A valine on a helix of the target, Cro protein, offered its nonpolar side chain to a cluster of aromatic and aliphatic residues on a nanobody binder. All structures and binding outcomes described here were predicted by computation, and none was measured.

Target sequence: MARSEIEVGELYMILKDRKQLASVMIVQGISQRELAKAAGWKSHSYLGRLLRGEKRTLDGDAALRIAHRLGMPVDMLFLTVVSEKTGSEIRSSDTKRGVA

Starting nanobody: EVQLVESGGGLVQAGGSLRLSCAASGFTSSTYYVYWYRQAPGKQRVVVASITSGGRTYYSNSVKGRFTISRDNAKNTVYLQMNSLKPEDTAVYYCARVDLYEDGNSVHWGQGTQVTVSS

Predicted starting complex, target first:
């Protein structure tokens, strides 16, 4: 999977509270594998990093898909940010790639 | 034995108010999340509000400004004050609690309480 560099002015999301994400997954009985699939990711590796606090950022499409799968308003889980510099890395949805 | 018991549902006219209660007993965790979910007929169960053990609150946009989640630690009860009710708020409301323990987590659901808002 290729990493993508976000452009200045691009929107991305920051996970507000990893323990809230974990708790709502427990409430809904949804596995990391299932939720990563909903996010459009081929594996749950990045979701695991989000849950362990090793990463906090993700693409807006992935964030919207996660929130939808969990029955959560997106703004309860994620903060929307406009990028102000190049070089930030995010995980893009595997299904988003302009190839959809 | 741990329990969550919802109460306070009922029939109300549009524009009215109700207060739901989620009374907890038997819990010992100091770190927890309480969620109010609702489920309208034929729809997915969705979160409308949440509160943490530290008192941080979150609301869906559909209820923000109309609903207030709060808690009373002395009574081990979480409340959902619902004002300016609309027919679209008609649903079964559930409280759910996730407790974070050193050696695991637990989830408990209440039985649900019906809220019906007539036009």
């Amino acid at each position: 999977m290729a990493r993508s560099e976000i452009e200045v002015g691009e929107l991305y999301m920051i996970l507000k509270d990893r323990k809230q994400l974990a708790s709502v997954m427990i409430v809904q009985g949804i596995s990391q594998r299932e939720l990563a699939k909903a996010a459009g990711w081929k594996s749950h590796s990045y979701l695991g990093r989000l849950l362990r606090g090793e990463k906090r950022t993700l693409d807006g499409d992935a964030a919207l898909r996660i929130a939808h799968r969990l029955g959560m308003p997106v703004d309860m889980l994620f903060l929307t940010v406009v990028s102000e510099k190049t070089g930030s890395e995010i995980r893009s949805s595997d299904t988003k790639r302009g190839v959809a | 034995e741990v329990q969550l018991v919802e109460s306070g549902g009922g029939l109300v006219q549009a524009g009215g108010s109700l207060r739901l209660s989620c009374a907890a007993s038997g819990f010992t965790s100091s770190t927890y999340y309480v969620y109010w979910y609702r489920q309208a007929p034929g729809k997915q169960r969705v979160v409308v509000a949440s509160i943490t053990s530290g008192g941080r609150t979150y609301y869906s946009n559909s209820v923000k400004g109309r609903f207030t989640i709060s808690r009373d630690n002395a009574k081990n009860t979480v409340y959902l004050q619902m004002n300016s009710l609309k027919p679209e708020d008609t649903a079964v409301y559930y409280c759910a609690r996730v407790d974070l323990y050193e050696d695991g987590n637990s989830v408990h659901w209440g039985q649900g309480t019906q809220v019906t808002v007539s036009s």

Residues are numbered sequentially along each chain, not by an antibody scheme. That target valine, Val27, shared its helix with Lys19, Gln20, Ala22, Ser23, Val24, Ile26 and Gln28. Asp17 lay in the preceding loop, and a separate stretch from Gly71 to Met76 extended the site. The starting nanobody met this surface with both its CDR loops and its framework. Each round tested one swap in the binder against the baseline, meaning the best design up to that point.

## Round 1: Y33L

Leucine replaced Tyr33 in CDR1, which had hydrogen-bonded to the target's Asp17 and rested against Lys19, Gln20 and Ser23. Predicted affinity fell, and the tyrosine stayed. Of those partners, leucine reached only Ser23, suggesting that it was too short to cover the start of the helix as the ring had.

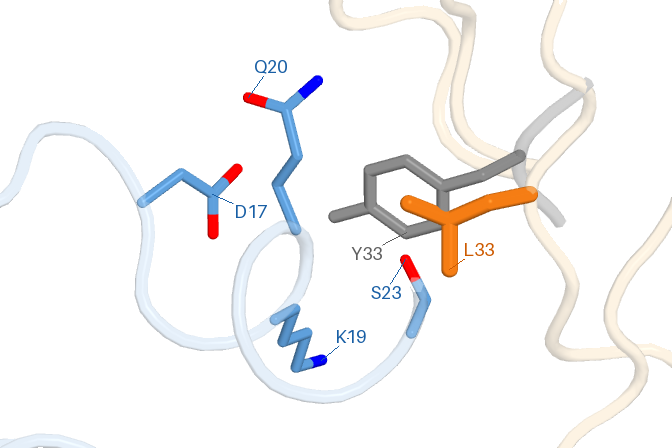
Y33L beside target Asp17, Lys19, Gln20 and Ser23, with the old side chain in gray, the new one in orange and target residues in blue. Each close-up shows one of several predicted models, with close polar atoms joined by dashes; some don't hold up in repeat predictions, and the text doesn't count them.

## Round 2: Y35T

Tyr35 in CDR1 was changed to threonine. The tyrosine had formed hydrogen bonds with the target's Ser23 and Gln20 backbone while lying against Val24 and Val27. Predicted affinity fell sharply, so the swap was dropped. The variant could not be placed reliably on the target, but a small threonine probably could not supply either the ring's packing or its hydroxyl's reach.

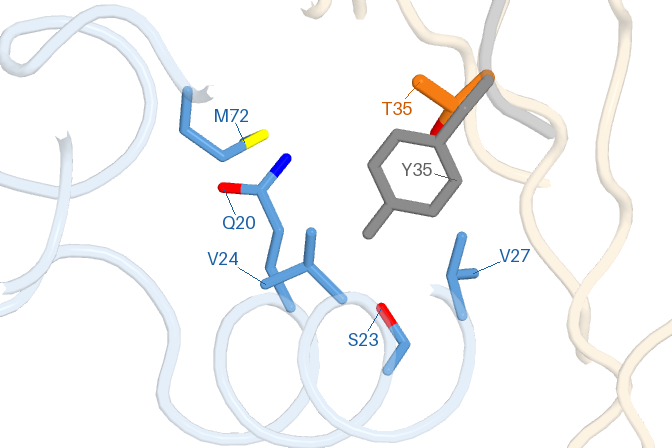
Y35T laid onto the earlier design's pose, with target Gln20, Ser23, Val24, Val27 and Met72.

## Round 3: Y35K

The same Tyr35, with its polar and nonpolar contacts along the target helix, was swapped for lysine. The result was a large fall in predicted affinity, and the starting design remained the baseline. No dependable binding geometry emerged. Lysine has length but no flat ring, and its charge was probably unwelcome beside the target's valines.

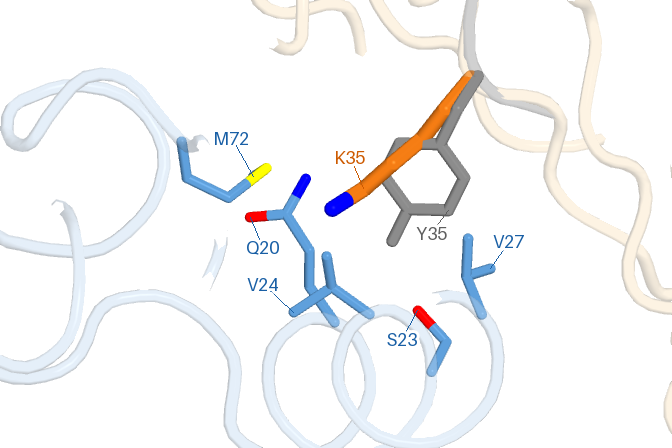
Y35K overlaid on the earlier design's pose, with target Gln20, Ser23, Val24, Val27 and Met72.

## Round 4: L100F

In CDR3, phenylalanine took the place of Leu100, whose target contact had been Lys19. Predicted affinity rose, and L100F entered the baseline. Phe100 kept that contact and extended over target Ala22, Ser23 and Ile26, so the broader ring likely helped by covering more of the helix. Elsewhere, binder Tyr33 gained packing against target Asp17, while binder Val98 lost touch with target Val27.

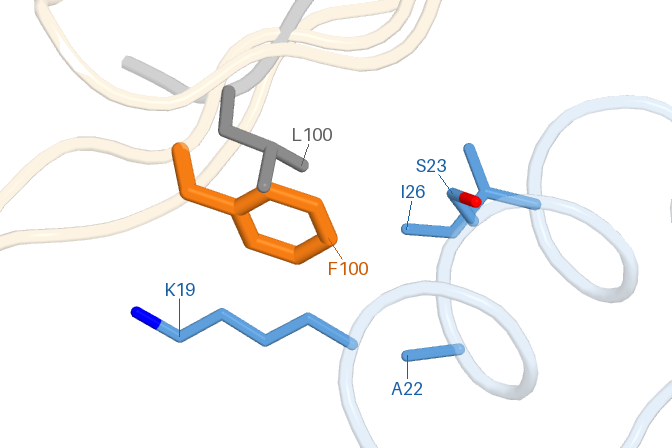
L100F with target residues Lys19, Ala22, Ser23 and Ile26.

## Round 5: N105M

Asn105 in CDR3, which had leaned on the target's Ile26, became methionine. This raised predicted affinity and was carried forward. Met105 touched target Ala22 as well as Ile26, and a hydrophobic side chain presumably suited that patch better than a polar amide. The gain came despite the binder losing Tyr33's contact with target Ser23, Ser50's hydrogen bond to target Gln20 and Lys64's salt bridge with target Asp75.

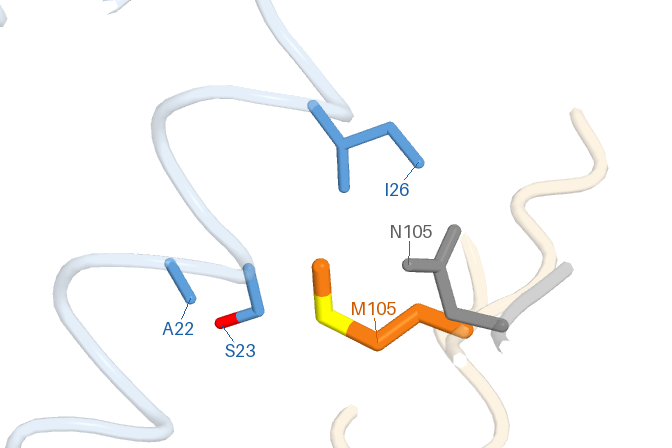
N105M beside the target's Ala22, Ser23 and Ile26.

## Round 6: R56I

Isoleucine replaced Arg56 in CDR2, the salt-bridge partner of the target's Asp17. Predicted affinity was essentially unchanged, and the baseline kept arginine. Ile56 made no lasting contact with the target, and binder Tyr35 and Phe100 both lost their interactions with target Ser23. The salt bridge may have contributed little, as often happens when water can solvate both charges instead.

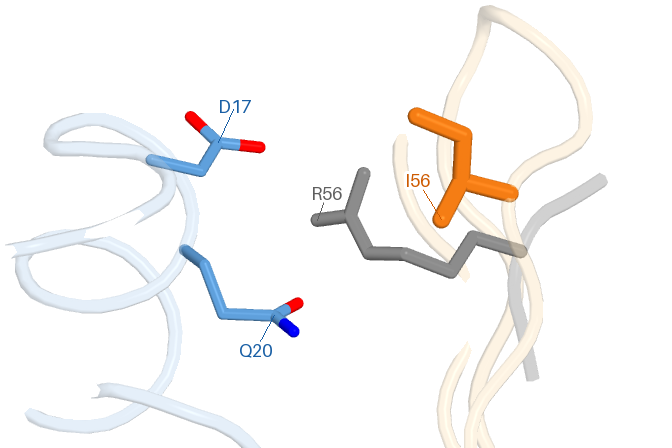
R56I with target Asp17 and Gln20.

## Round 7: V98H

Val98 in CDR3 had sat against the target's Ser23 and Ile26, and was swapped for histidine. Predicted affinity fell steeply, so valine was retained. The modelled complex was too uncertain for new contacts to be assigned. A larger, more polar ring plausibly did not fit where the compact valine had met the helix.

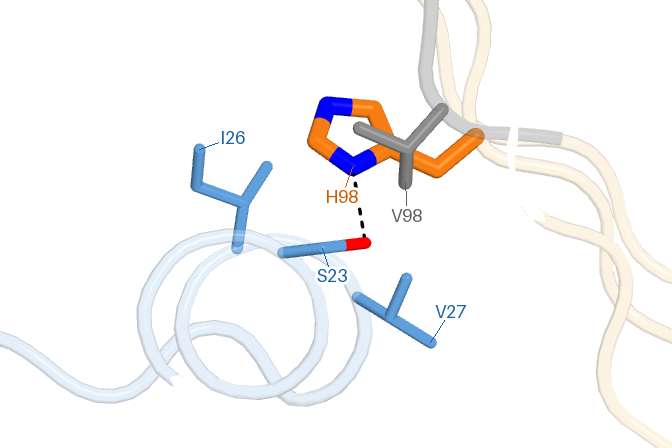
V98H near the target's Ser23, Ile26 and Val27.

## Round 8: A96Y

At the base of CDR3, tyrosine replaced Ala96, whose methyl group had touched the target's Val27. A large fall in predicted affinity followed, and the swap was discarded. The variant had no trustworthy placement on the target. Since binder Tyr37, Val107 and Trp109 already surrounded that valine, there was probably no room for another ring.

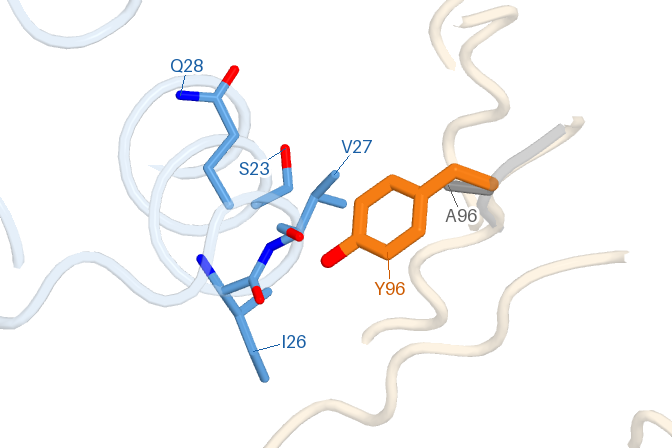
A96Y laid onto the earlier design's pose, with target Ser23, Ile26, Val27 and Gln28.

## Round 9: T31D

Thr31 in CDR1, which had no persistent contact with the target, was changed to aspartate. Predicted affinity rose, and T31D joined L100F and N105M in the baseline. Asp31 formed a salt bridge with the target's Lys19. The likely benefit was a new charge pair from a previously unused position, added without costing any existing contact.

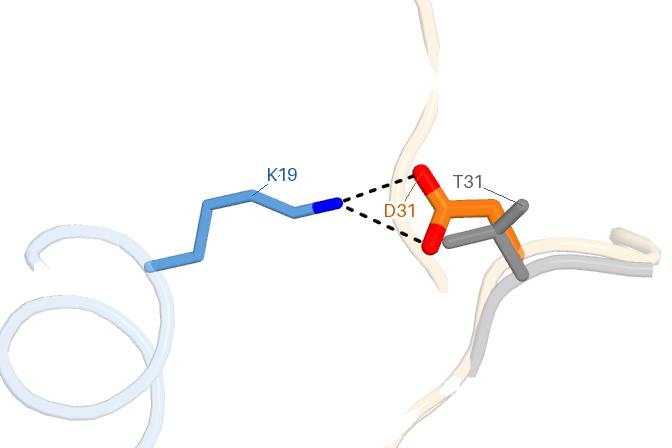
T31D and the target's Lys19.

## Round 10: M105L

Leucine was tried in place of Met105, which had covered the target's Ala22 and Ile26. Predicted affinity held about level, and methionine stayed. Leu105 touched the same residues, suggesting that either hydrophobic side chain could serve. Nearby, binder Tyr35 traded its hydrogen bond to target Ser23 for one to Gln20, binder Phe100 left target Ser23, and binder Arg56 lost its salt bridge.

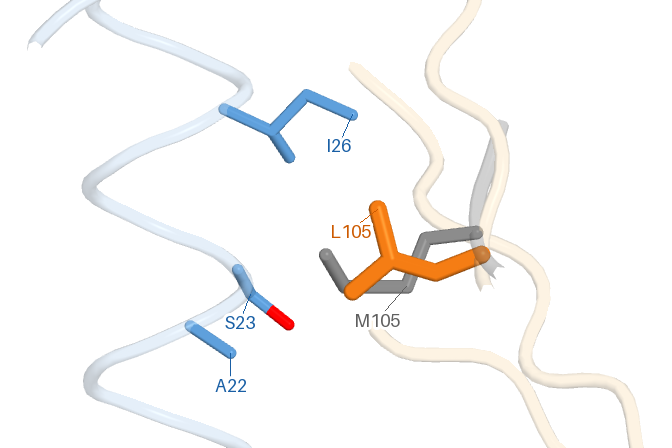
M105L with target Ala22, Ser23 and Ile26.

## Round 11: R56I

Arg56, paired with the target's Asp17, was again swapped for isoleucine, this time with Asp31 present in the binder. There was no appreciable change in predicted affinity, and the baseline stood. Isoleucine again found no steady partner on the target, which supported the inference that this salt bridge was dispensable.

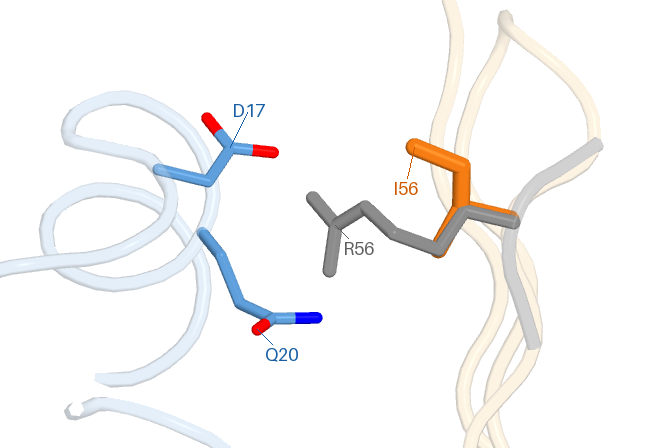
R56I beside the target's Asp17 and Gln20.

## Round 12: Y33N

Asparagine replaced Tyr33, which in this baseline lay against the target's Asp17, Lys19 and Gln20 and hydrogen-bonded to Asp17. Predicted affinity fell, and the swap was not kept. Asn33 only grazed target Lys19, Gln20 and Ser23. Together with the leucine result, this pointed to the loss of the large ring as the problem, whether the substitute was polar or nonpolar.

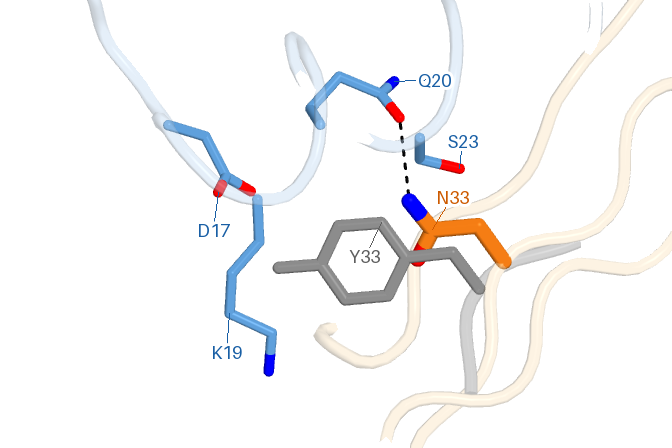
Y33N with target Asp17, Lys19, Gln20 and Ser23.

## Round 13: Y58W

Tyr58 in CDR2 became tryptophan. The tyrosine had rested on the target's Pro73, Asp75 and Met76, with a hydrogen bond to Asp75. Predicted affinity stayed much the same, leaving the baseline as it was. Trp58 preserved the hydrogen bond and the packing against Pro73 and Met76, so one ring apparently stood in for the other without advantage.

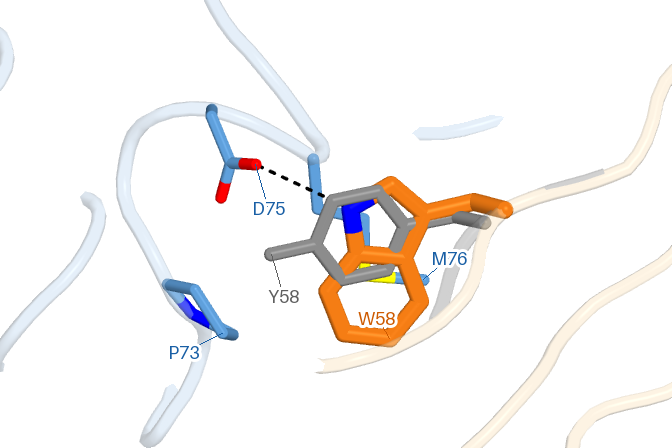
Y58W near the target's Pro73, Asp75 and Met76.

## Round 14: Y58G

Glycine was then substituted for the same Tyr58, the ring lying over target Pro73, Asp75 and Met76. Predicted affinity rose, and the variant became the baseline. Gly58 merely brushed Met76, and binder Tyr35 lost its contact with that residue. However, binder Ser50 now touched target Met76 and hydrogen-bonded to Gln20, while binder Lys64 regained its salt bridge with target Asp75. Removing the ring may have let this part of the binder settle more favorably, although the contacts did not establish the cause.

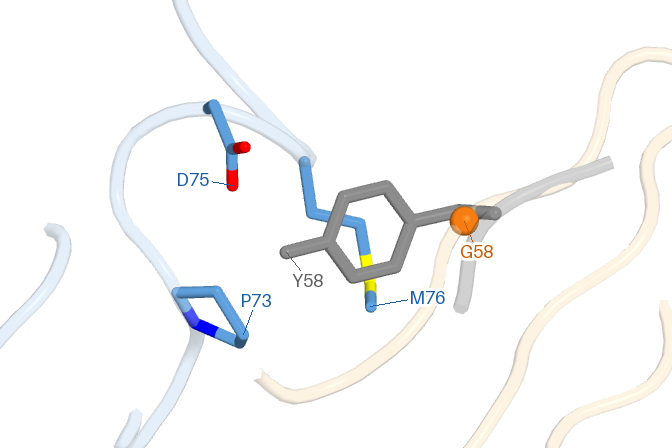
Y58G with target Pro73, Asp75 and Met76.

## Round 15: M105L

With Gly58 in the binder, leucine was retested in place of Met105, which still met the target's Ala22 and Ile26. Predicted affinity hardly moved, and methionine was retained. Leu105 touched only Ile26, while binder Tyr37 gained packing against target Gln28 and binder Phe100 lost target Ser23. Hydrophobic character beside Ile26 therefore seemed to matter more than reaching Ala22.

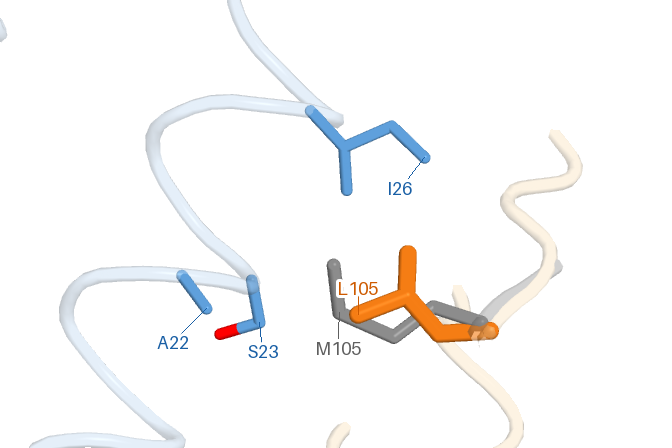
M105L beside the target's Ala22, Ser23 and Ile26.

## Round 16: V98N

Val98, nestled against the target's Ser23 and Ile26, was exchanged for asparagine. Predicted affinity fell, so the valine stayed. Asn98 touched and hydrogen-bonded to Ser23 but lost Ile26. Binder Tyr35 also gained contact with target Val27, and binder Trp109 hydrogen-bonded to that residue's backbone. These additions apparently did not repay the lost nonpolar contact and the cost of withdrawing an amide from water.

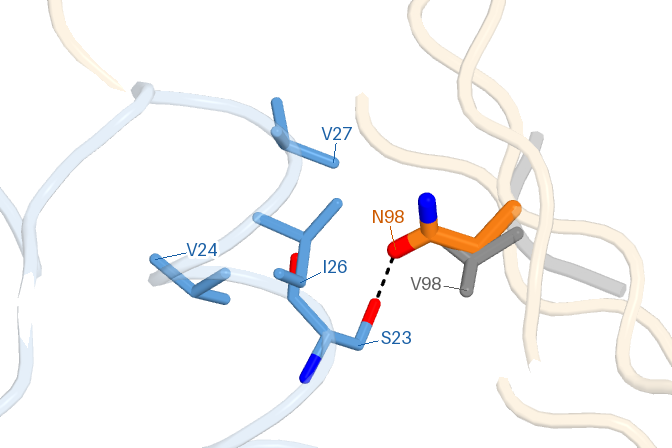
V98N with target Ser23, Val24, Ile26 and Val27.

## Round 17: S50E

Glutamate replaced Ser50 in CDR2, which had hydrogen-bonded to the target's Gln20 and touched Met76. Predicted affinity was comparable to that of the baseline, which kept serine. Glu50 maintained both interactions and also lay against Gln20, while binder Tyr35 lost its packing there and binder Tyr37 gained packing against target Gln28. The longer side chain seemed mainly to redistribute contacts.

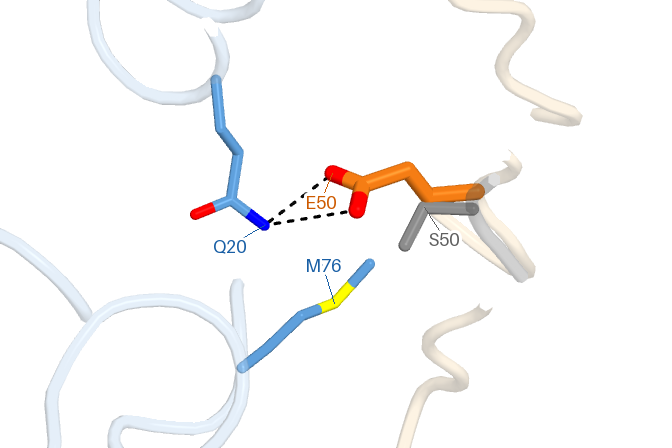
S50E beside the target's Gln20 and Met76.

## Round 18: Y33W

Tyr33, hydrogen-bonded to the target's Asp17 and in contact with Asp17, Lys19 and Gln20, was swapped for tryptophan. Predicted affinity remained about even, and the swap was not adopted. Trp33 kept Lys19 and Gln20 but not Asp17, suggesting that aromatic coverage mattered more than the hydrogen bond.

Other contacts shifted too. Binder Tyr35, Gln44 and Val46 gained interactions with target Val27, the His68 backbone and Gly71, respectively, while binder Ser50 and Lys64 lost those acquired in round 14.

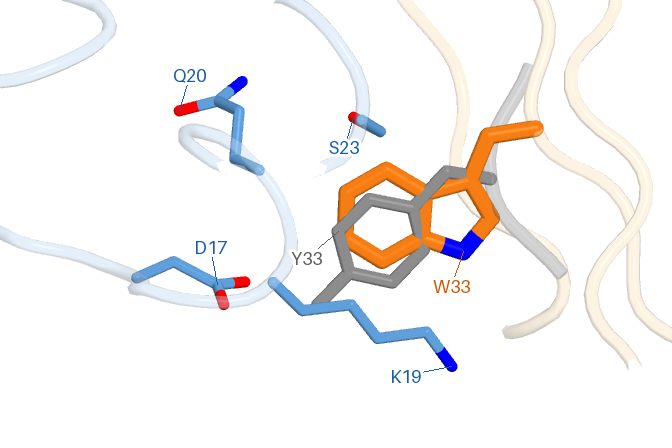
Y33W with target Asp17, Lys19, Gln20 and Ser23.

## Round 19: V98K

Lysine took the place of Val98, the CDR3 residue resting on the target's Ser23 and Ile26. Predicted affinity fell markedly, and the baseline was unchanged. No reliable arrangement of the complex was obtained. As the histidine and asparagine results had implied, this position probably needed a compact nonpolar side chain, and lysine is both long and charged.

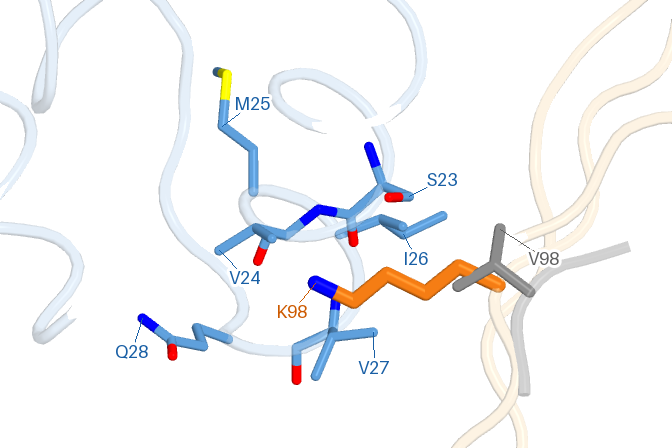
V98K overlaid on the earlier design's pose, with target Ser23, Val24, Met25, Ile26, Val27 and Gln28.

## The resulting design

The best design overall carried T31D, Y58G, L100F and N105M. Its predicted affinity was far above that of the starting nanobody, and its interface was modelled with confidence.

Final sequence: EVQLVESGGGLVQAGGSLRLSCAASGFTSSDYYVYWYRQAPGKQRVVVASITSGGRTGYSNSVKGRFTISRDNAKNTVYLQMNSLKPEDTAVYYCARVDFYEDGMSVHWGQGTQVTVSS

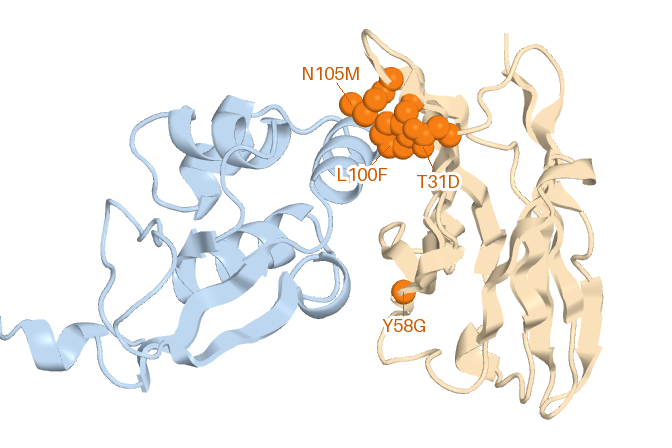
The whole final complex, with the target in pale blue, the binder in pale orange and the side chains that differ from the start as orange spheres.

## What this target wants from a binder

The predictions favored aromatic and nonpolar coverage of the target helix from Lys19 to Val27. On the binder, that meant a large ring at position 33, where tyrosine and tryptophan were comparable, tyrosine at 35, phenylalanine at 100, and methionine or leucine at 105. Compact residues were preferred at Ala96 and Val98. Binder Tyr37, Val107 and Trp109 completed the enclosure of target Val27, although they were never varied.

Charge pairs differed in predicted value. An aspartate at binder position 31, facing target Lys19, was favored, whereas binder Arg56 could give up its salt bridge with little effect. Near target Met76, glycine was preferred to an aromatic ring at binder position 58, and position 50 accepted serine or glutamate.

The predictions argued against smaller, nonaromatic residues at binder positions 33 and 35, a bulky ring at 96, and polar or charged side chains at 98, even one that added a hydrogen bond.